A helical minibinder against an archaeal Roadblock/LAMTOR2 protein

The starting design is an 82-residue minibinder that rests mainly through its third and fourth helices on a Roadblock/LAMTOR2 domain-containing protein from a Candidatus Lokiarchaeota archaeon. Every structure and change in binding described here comes from prediction, with nothing measured at the bench.

Target sequence: MSDIKAIIEELSIDALESNTKIAAVAVISDSGTIIHQSENFDLMNQGDIILNVFKGDTSFELNNFNYTVIESSSEAIIAKSDSGMGYIIITKFQGGLLVVYAMPGADPELVLSFLKKYSPKLDNEL

Starting binder: MSKISEEQLKELFNLIKSPGIEVPIKFVRKLMNEVPEEDRKTIRYFIKEILKDPDGNEAQKKWLIKQVLEYVIQILKAQQSQ

Folding the sequences together gives this model.
């Protein structure tokens, strides 16, 4: 638990320095439990939606916004808001998912590349 | 404002519960004086996009303002650790 908070704190500082435009971060378990989230991300009871994206969903609704998956692999998802209000970007690690919201104007590939540096640090920390 | 306290963060969060989005946006604009210029450009761009959306309802716009606040909070905390 404390290790997760420390990892996310380091990630958040580096995200600013890397100009990712990440505004919110969450860590979700393989069961859909919200282990950690930025206070105002408001993902409560929506963890299953995020898990289901990896099961082949091409679209989903989160916090009243519709997202379309524009890039998908076994390890990562890039989803773009249909209204142009940002991105949801997800990476897998062993034990769960690292989820971020990136604001409009973000480069989603840069964000994904950035997250791949941090998701291994979360392996088996849940 | 050189530091933001947990009490100030709680007050900020409570402002989002009030009707409308004008009061929370005014508060964000005040905090922007403490934020580096490049980050101010990012924040202004996002606020402009939120305000331009004629189809966005209040719940959607409030969620977006909360993300702006999260971003501002990250910046202010990073400044405190330096």
């Amino acid at each position: 638990m404390s290790d997760i908070k420390a990892i996310i704190e380091e990630l958040s500082i580096d995200a600013l320095e890397s100009n990712t435009k990440i505004a919110a971060v969450a860590v979700i378990s393989d069961s859909g439990t919200i282990i950690h989230q930025s206070e105002n991300f408001d993902l409560m009871n929506q963890g299953d939606i995020i898990l289901n994206v990896f099961k082949g969903d091409t679209s989903f609704e989160l916090n009243n916004f519709n997202y379309t998956v524009i890039e998908s692999s076994s390890e990562a998802i890039i989803a773009k808001s249909d209204s142009g209000m940002g991105y949801i970007i997800i990476t897998k690690f062993q034990g769960g998912l690292l989820v971020v919201y990136a604001m409009p104007g973000a480069d989603p590939e840069l964000v994904l590349s950035f997250l791949k540096k941090y998701s291994p640090k979360l392996d088996n920390e849940l | 404002m050189s530091k933001i306290s947990e009490e100030q963060l709680k007050e900020l969060f409570n402002l989002i519960k009030s009707p409308g989005i004008e009061v929370p946006i005014k508060f964000v604009r005040k905090l922007m004086n403490e934020v580096p210029e490049e980050d101010r450009k990012t924040i202004r761009y996002f606020i402009k996009e939120i305000l331009k959306d004629p189809d966005g309802n209040e719940a959607q716009k409030k969620w977006l303002i909360k993300q702006v606040l999260e971003y501002v909070i990250q910046i202010l905390k990073a400044q405190q650790s330096q």

Helix 4 runs across the site, with the binder's Gln60, Trp63 and Leu64 gathered around target Phe65. Its Lys66, Gln67 and Glu70 face the polar target loop from Glu39 to Asp42, and its Tyr71 and Ile75 reach target Leu16. From helix 3, Phe46 covers target Tyr101, Met103 and Pro104. Each variant is compared with the parent, the best design up to that point, and all substitutions are in the binder.

Gln67Asn gives a predicted loss. Glutamine hydrogen-bonds to the backbone of target Asn40 and lies against target Tyr101. Asparagine still reaches both, but its backbone bond gives way to one with the Asn40 side chain, and binder Trp63 switches its bond from target Phe41 to Asn40. The shorter amide seems to unsettle the fit along this loop.

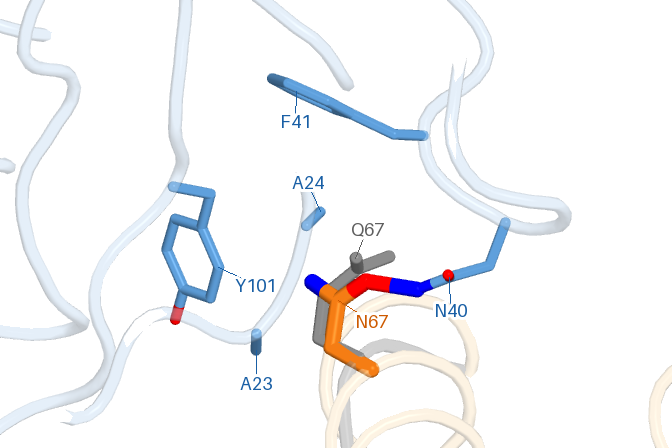
Gln67Asn near target Asn40, Phe41 and Tyr101, with the old side chain gray, the new one orange and target residues blue. Here and below, any dashes link polar atoms that lie close in one sampled model; the text counts only contacts that most of the models share.

Phe13Ser, Trp63Ser and Glu70Tyr together are strongly disfavored by the calculation, which no longer places the binder reliably. In the parent, Phe13 touches target Asn40, Glu70 hydrogen-bonds to target Glu39 and Asn40, and Trp63 spans target Phe41, Asp42, Asn63, Phe65 and Tyr101. Losing the broad indole is a plausible cause, though it is not tested alone.

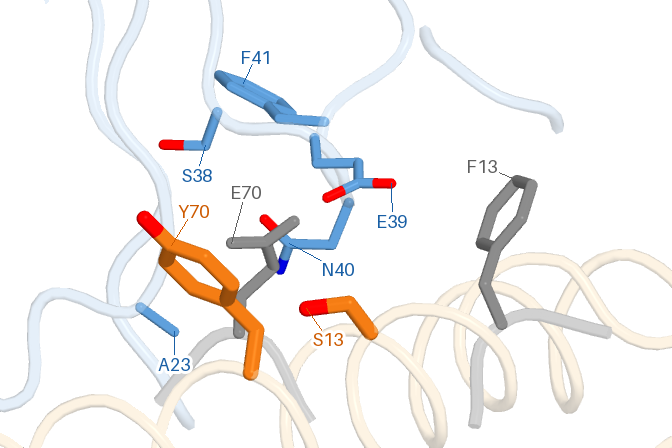
Glu70Tyr and Phe13Ser, with target Ser38, Glu39, Asn40 and Phe41.

The combination of Phe13Met, Gly20Ser and Lys66Glu underperforms in silico. Methionine loses the phenylalanine's contact with target Asn40, and position 20 stays clear of the interface. Lys66Glu replaces a salt bridge to target Asp42 with a like charge, while binder Glu70 loses its bonds to Asn40. The charge reversal is the likeliest of the three explanations.

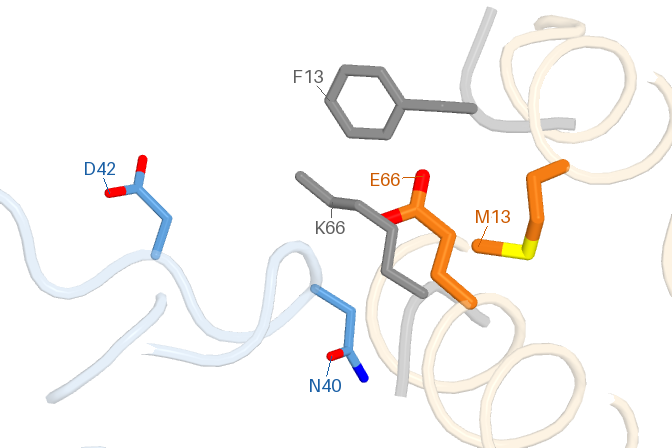
Lys66Glu and Phe13Met, with target Asn40 and Asp42.

With Gln60Tyr and Leu64Tyr, the predicted loss is large and the binding mode becomes uncertain. Gln60 normally bonds to the backbone of target Asn64 beside Phe65, and Leu64 fits against target Phe65 and Met85. Two aromatic rings may be more than this space can hold.

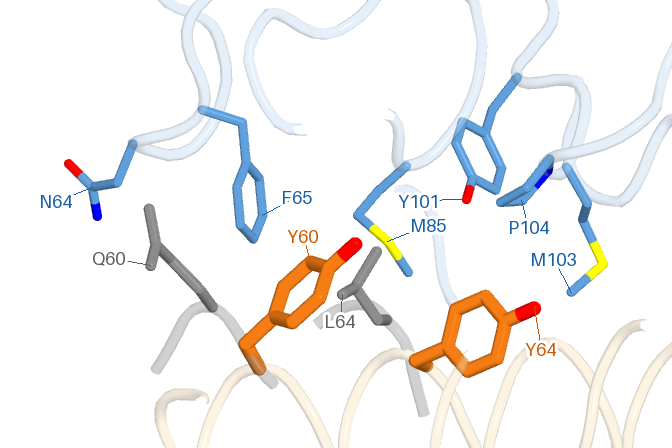
Leu64Tyr and Gln60Tyr, with target Asn64, Phe65 and Met85.

Tyr71Leu, on its own, underperforms badly in silico and leaves no dependable model of the complex. The tyrosine touches target Leu16, Lys21, Ala23 and Met103. Leucine is hydrophobic too, but presumably lacks the reach and flat face needed to bridge them.

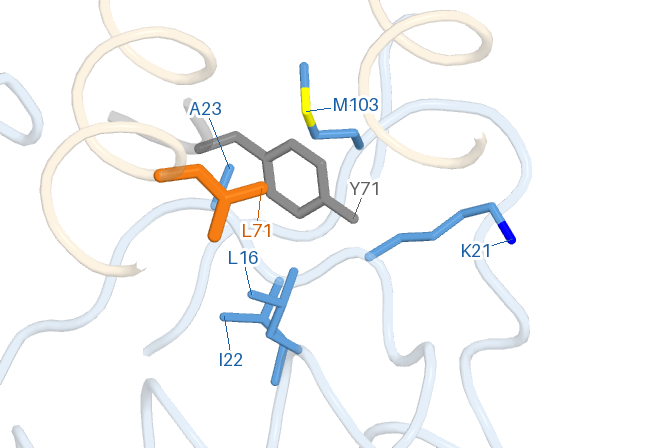
Tyr71Leu among target Leu16, Lys21, Ala23 and Met103.

Pairing Ala59Ser with Gln67Asn is disfavored by the calculation. Serine gains a hydrogen bond to target Asn64, which alanine only grazes, while position 67 again trades its backbone bond for the side chain of target Asn40. Binder Glu49 and Asp53 also leave target Met85. The added bond evidently does not rescue the shorter amide.

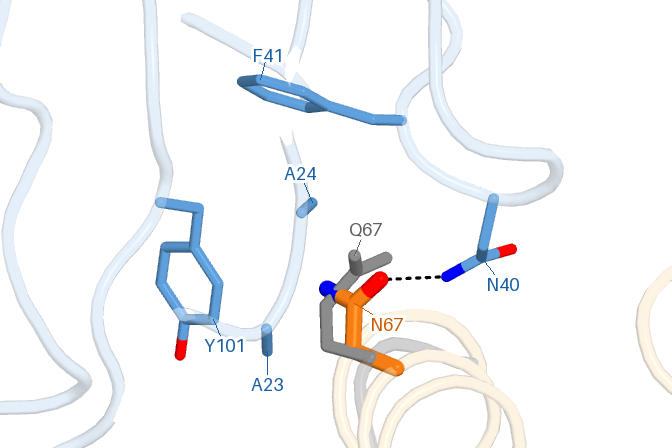
Gln67Asn beside target Asn40, Phe41 and Tyr101.

Gln74Phe with Ile75Trp brings a predicted loss. Phenylalanine gives up the glutamine's bond to the backbone of target Ala23 and makes only glancing contacts, and tryptophan meets the same target Leu16 that isoleucine did. New contacts appear elsewhere, but binder Tyr45 loses target Pro104 and binder Phe46 loses target Tyr101, suggesting that the combined bulk shifts helix 3.

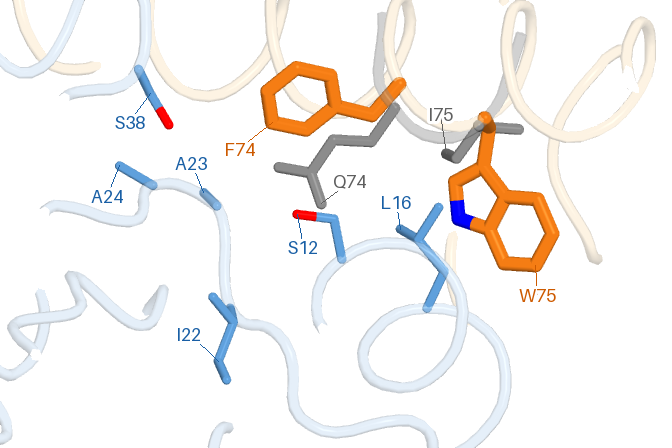
Gln74Phe and Ile75Trp, with target Leu16, Ala23 and Ser38.

Glu70Asp leaves predicted binding essentially unchanged. Aspartate keeps a hydrogen bond to the side chain of target Asn40 but loses those to the Glu39 and Asn40 backbone, which therefore look dispensable. The starting design remains the parent.

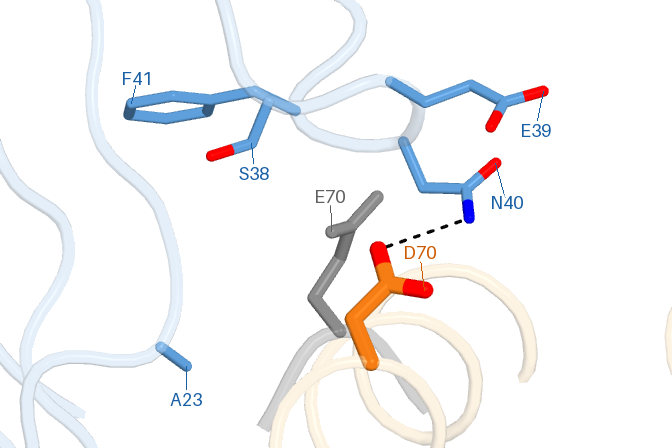
Glu70Asp beside target Ser38, Glu39 and Asn40.

For Trp63Asn with Glu70Lys, the calculation gives a large loss and cannot settle on a placement. Asparagine is too small to cover the indole's patch around target Phe65 and Tyr101, and lysine reverses the charge facing the target's Asn40 loop. Both variants that remove Trp63 fare very poorly, although both also alter position 70.

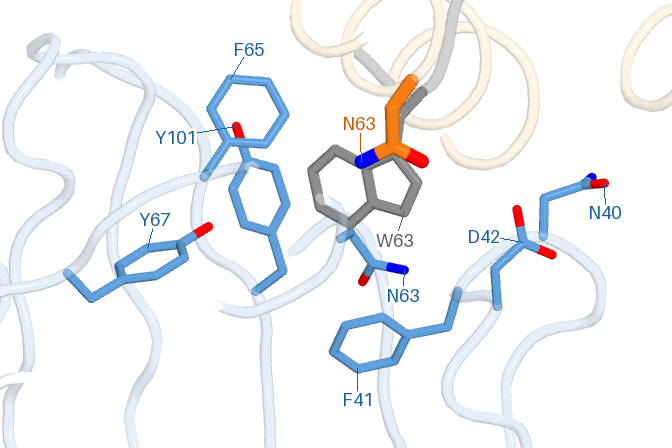
Trp63Asn, laid onto the parent's pose, with target Phe41, Asp42, Asn63, Phe65 and Tyr101.

Asp39Tyr outperforms the parent in silico. The aspartate, on helix 3, has no lasting contact with the target, whereas tyrosine reaches target Leu16. Binder Tyr71 loses its contact with target Lys21, but covering more of the leucine apparently outweighs that. This variant becomes the parent.

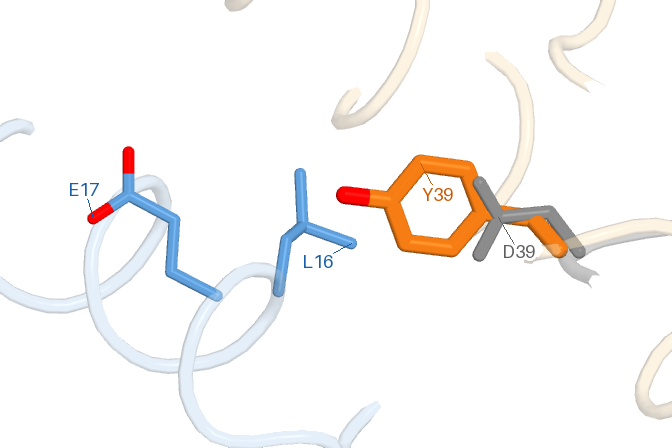
Asp39Tyr beside target Leu16 and Glu17.

Gly56Leu, Glu70Met and Ala78Val together yield a predicted gain. Leucine reaches target Phe65 from a loop position that offered no contact, and valine sits against target Leu16, which alanine hardly met. Methionine rests on target Asn40 without the glutamate's hydrogen bonds. Meanwhile binder Gln67 adds a bond to Asn40, and binder Tyr39 gains one to the Leu16 backbone. Extra nonpolar coverage may explain the result, but no single substitution can be credited. All three are carried forward.

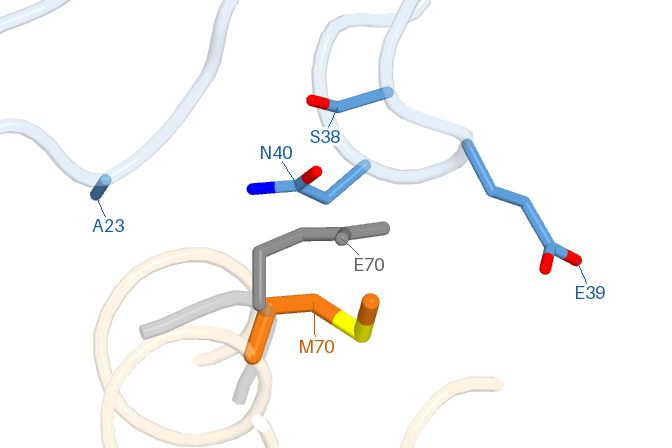
Glu70Met beside target Ser38, Glu39 and Asn40.

Ala59Thr makes no appreciable difference in silico. Like alanine, threonine only brushes target Asn64, as might be expected at the rim of the interface. Alanine stays.

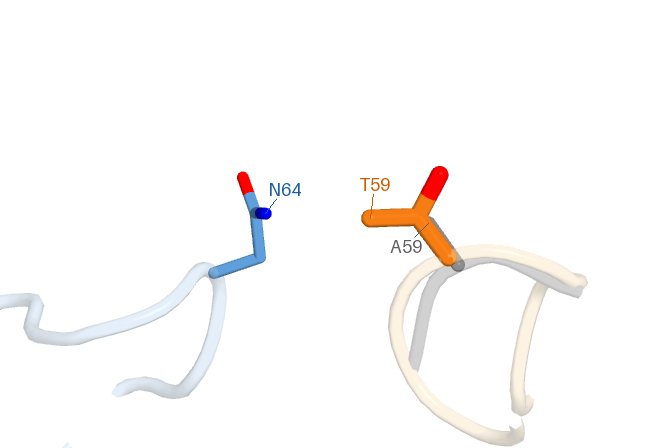
Ala59Thr next to target Asn64.

Tyr45Asn combined with Gln74Tyr comes out level with the parent in the calculation. Asparagine loses the tyrosine's contact with target Pro104. Gln74 lies against target Leu16 in this parent, and tyrosine there keeps that contact while adding target Ser12. The changes may cancel or may both matter little, and neither is kept.

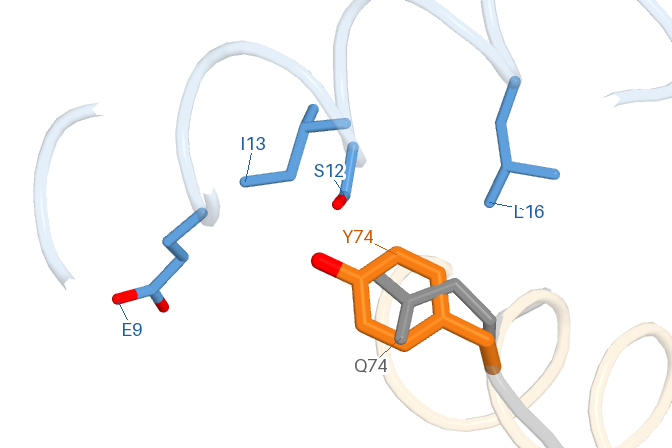
Gln74Tyr with target Glu9, Ser12, Ile13 and Leu16.

Phe46Gln with Met70Gln is disfavored by the calculation. Gln46 still touches target Met103 and bonds to the Pro104 backbone, but it loses the ring's packing against Tyr101 and Pro104. Gln70 adds bonds to the backbone of target Ala23, Glu39 and Asn40, while binder Tyr39 and Gln67 lose their recently gained ones. The new polar contacts probably cannot repay the lost aromatic packing, though the two substitutions are not separated.

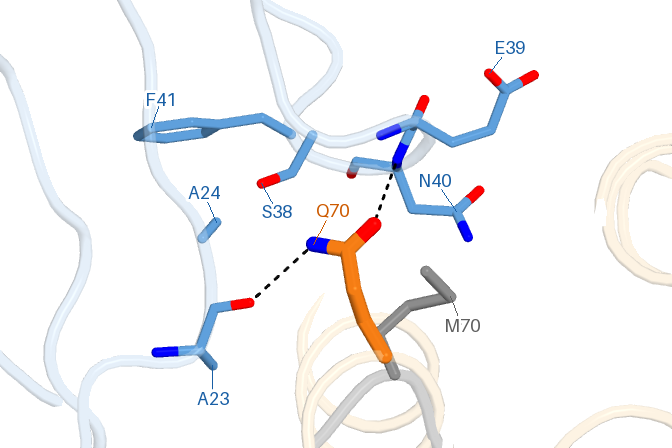
Met70Gln with target Ala23, Ser38, Glu39 and Asn40.

Leu56Ala and Ala59Ile produce neither a predicted gain nor a loss. Alanine gives up the contact with target Phe65, and isoleucine still only skims target Asn64. This suggests that Leu56 contributed little to the earlier gain, unless the isoleucine compensates in a way the contacts do not show. The parent is retained.

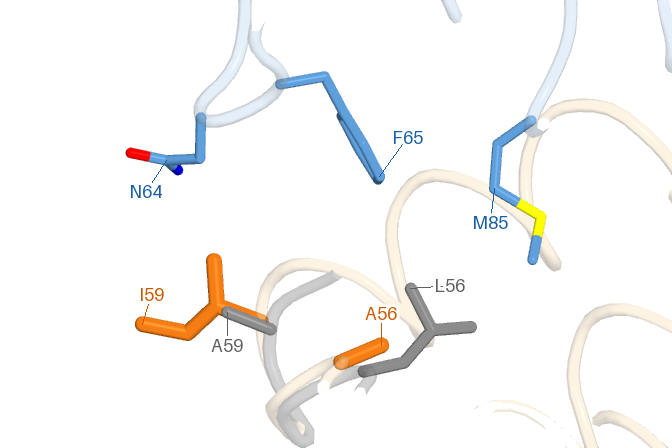
Leu56Ala and Ala59Ile, with target Asn64, Phe65 and Met85.

Glu49Lys with Lys52Glu performs much like the parent in silico. Lys49 keeps the glutamate's contact with target Met85, reaches Pro104 and donates a hydrogen bond to the Gly84 backbone. Position 52 stays away from the target with either charge. The added contacts bring no evident benefit, and the pair is not adopted.

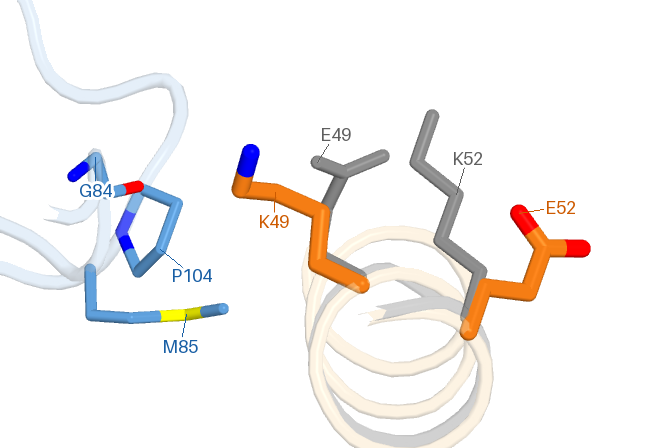
Glu49Lys and Lys52Glu, with target Gly84, Met85 and Pro104.

Glu49Arg with Gln74Val is favored by the calculation and is carried forward. Arginine lies along target Met85 and bonds to the Gly84 backbone, and valine replaces a polar side chain against target Leu16. Binder Trp63 regains packing against target Phe41, while binder Lys66 leaves target Asn40. Lysine made the same Gly84 bond without a gain, so that bond alone is an unlikely explanation. The guanidinium's shape, the valine's nonpolar surface or both could be responsible.

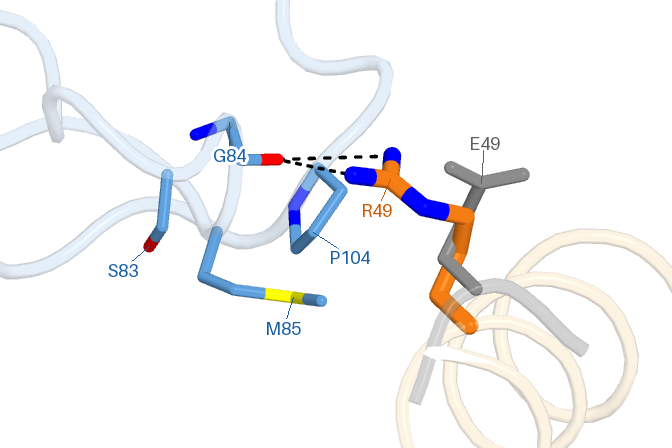
Glu49Arg beside target Ser83, Gly84, Met85 and Pro104.

The best design overall carries Asp39Tyr, Glu49Arg, Gly56Leu, Glu70Met, Gln74Val and Ala78Val. It outperforms the starting design by a wide margin in silico, and its interface is modelled with confidence.

Final binder: MSKISEEQLKELFNLIKSPGIEVPIKFVRKLMNEVPEEYRKTIRYFIKRILKDPDLNEAQKKWLIKQVLMYVIVILKVQQSQ

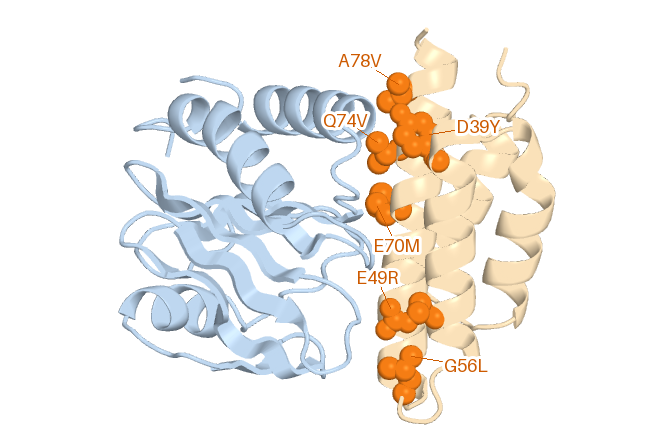
The final complex, with the target pale blue, the binder pale orange and the side chains that differ from the start as orange spheres.

Against this target, the predictions favor an aromatic core with nonpolar coverage around it. Binder position 71 needs more than leucine offers, and tyrosine there bridges target Leu16 and Met103. Tryptophan at 63 and phenylalanine at 46, both against target Tyr101, also appear important, though they were changed only in combination. Target Leu16 looks like the most rewarding place to add surface, with binder Tyr39 the one isolated gain and Val74, Ile75 and Val78 completing the patch.

Along the target's Asn40 loop, the calculation prefers a full-length glutamine at binder position 67 and appears to prefer a positive charge at 66, opposite target Asp42. Binder position 70 can do without hydrogen bonds, arginine at 49 suits the target's Gly84 and Met85 loop, and 56 and 59 seem permissive. The predictions argue against shrinking the core aromatics, against paired bulky rings at 60 and 64 or at 74 and 75, and against assuming that an extra hydrogen bond will make up for lost packing.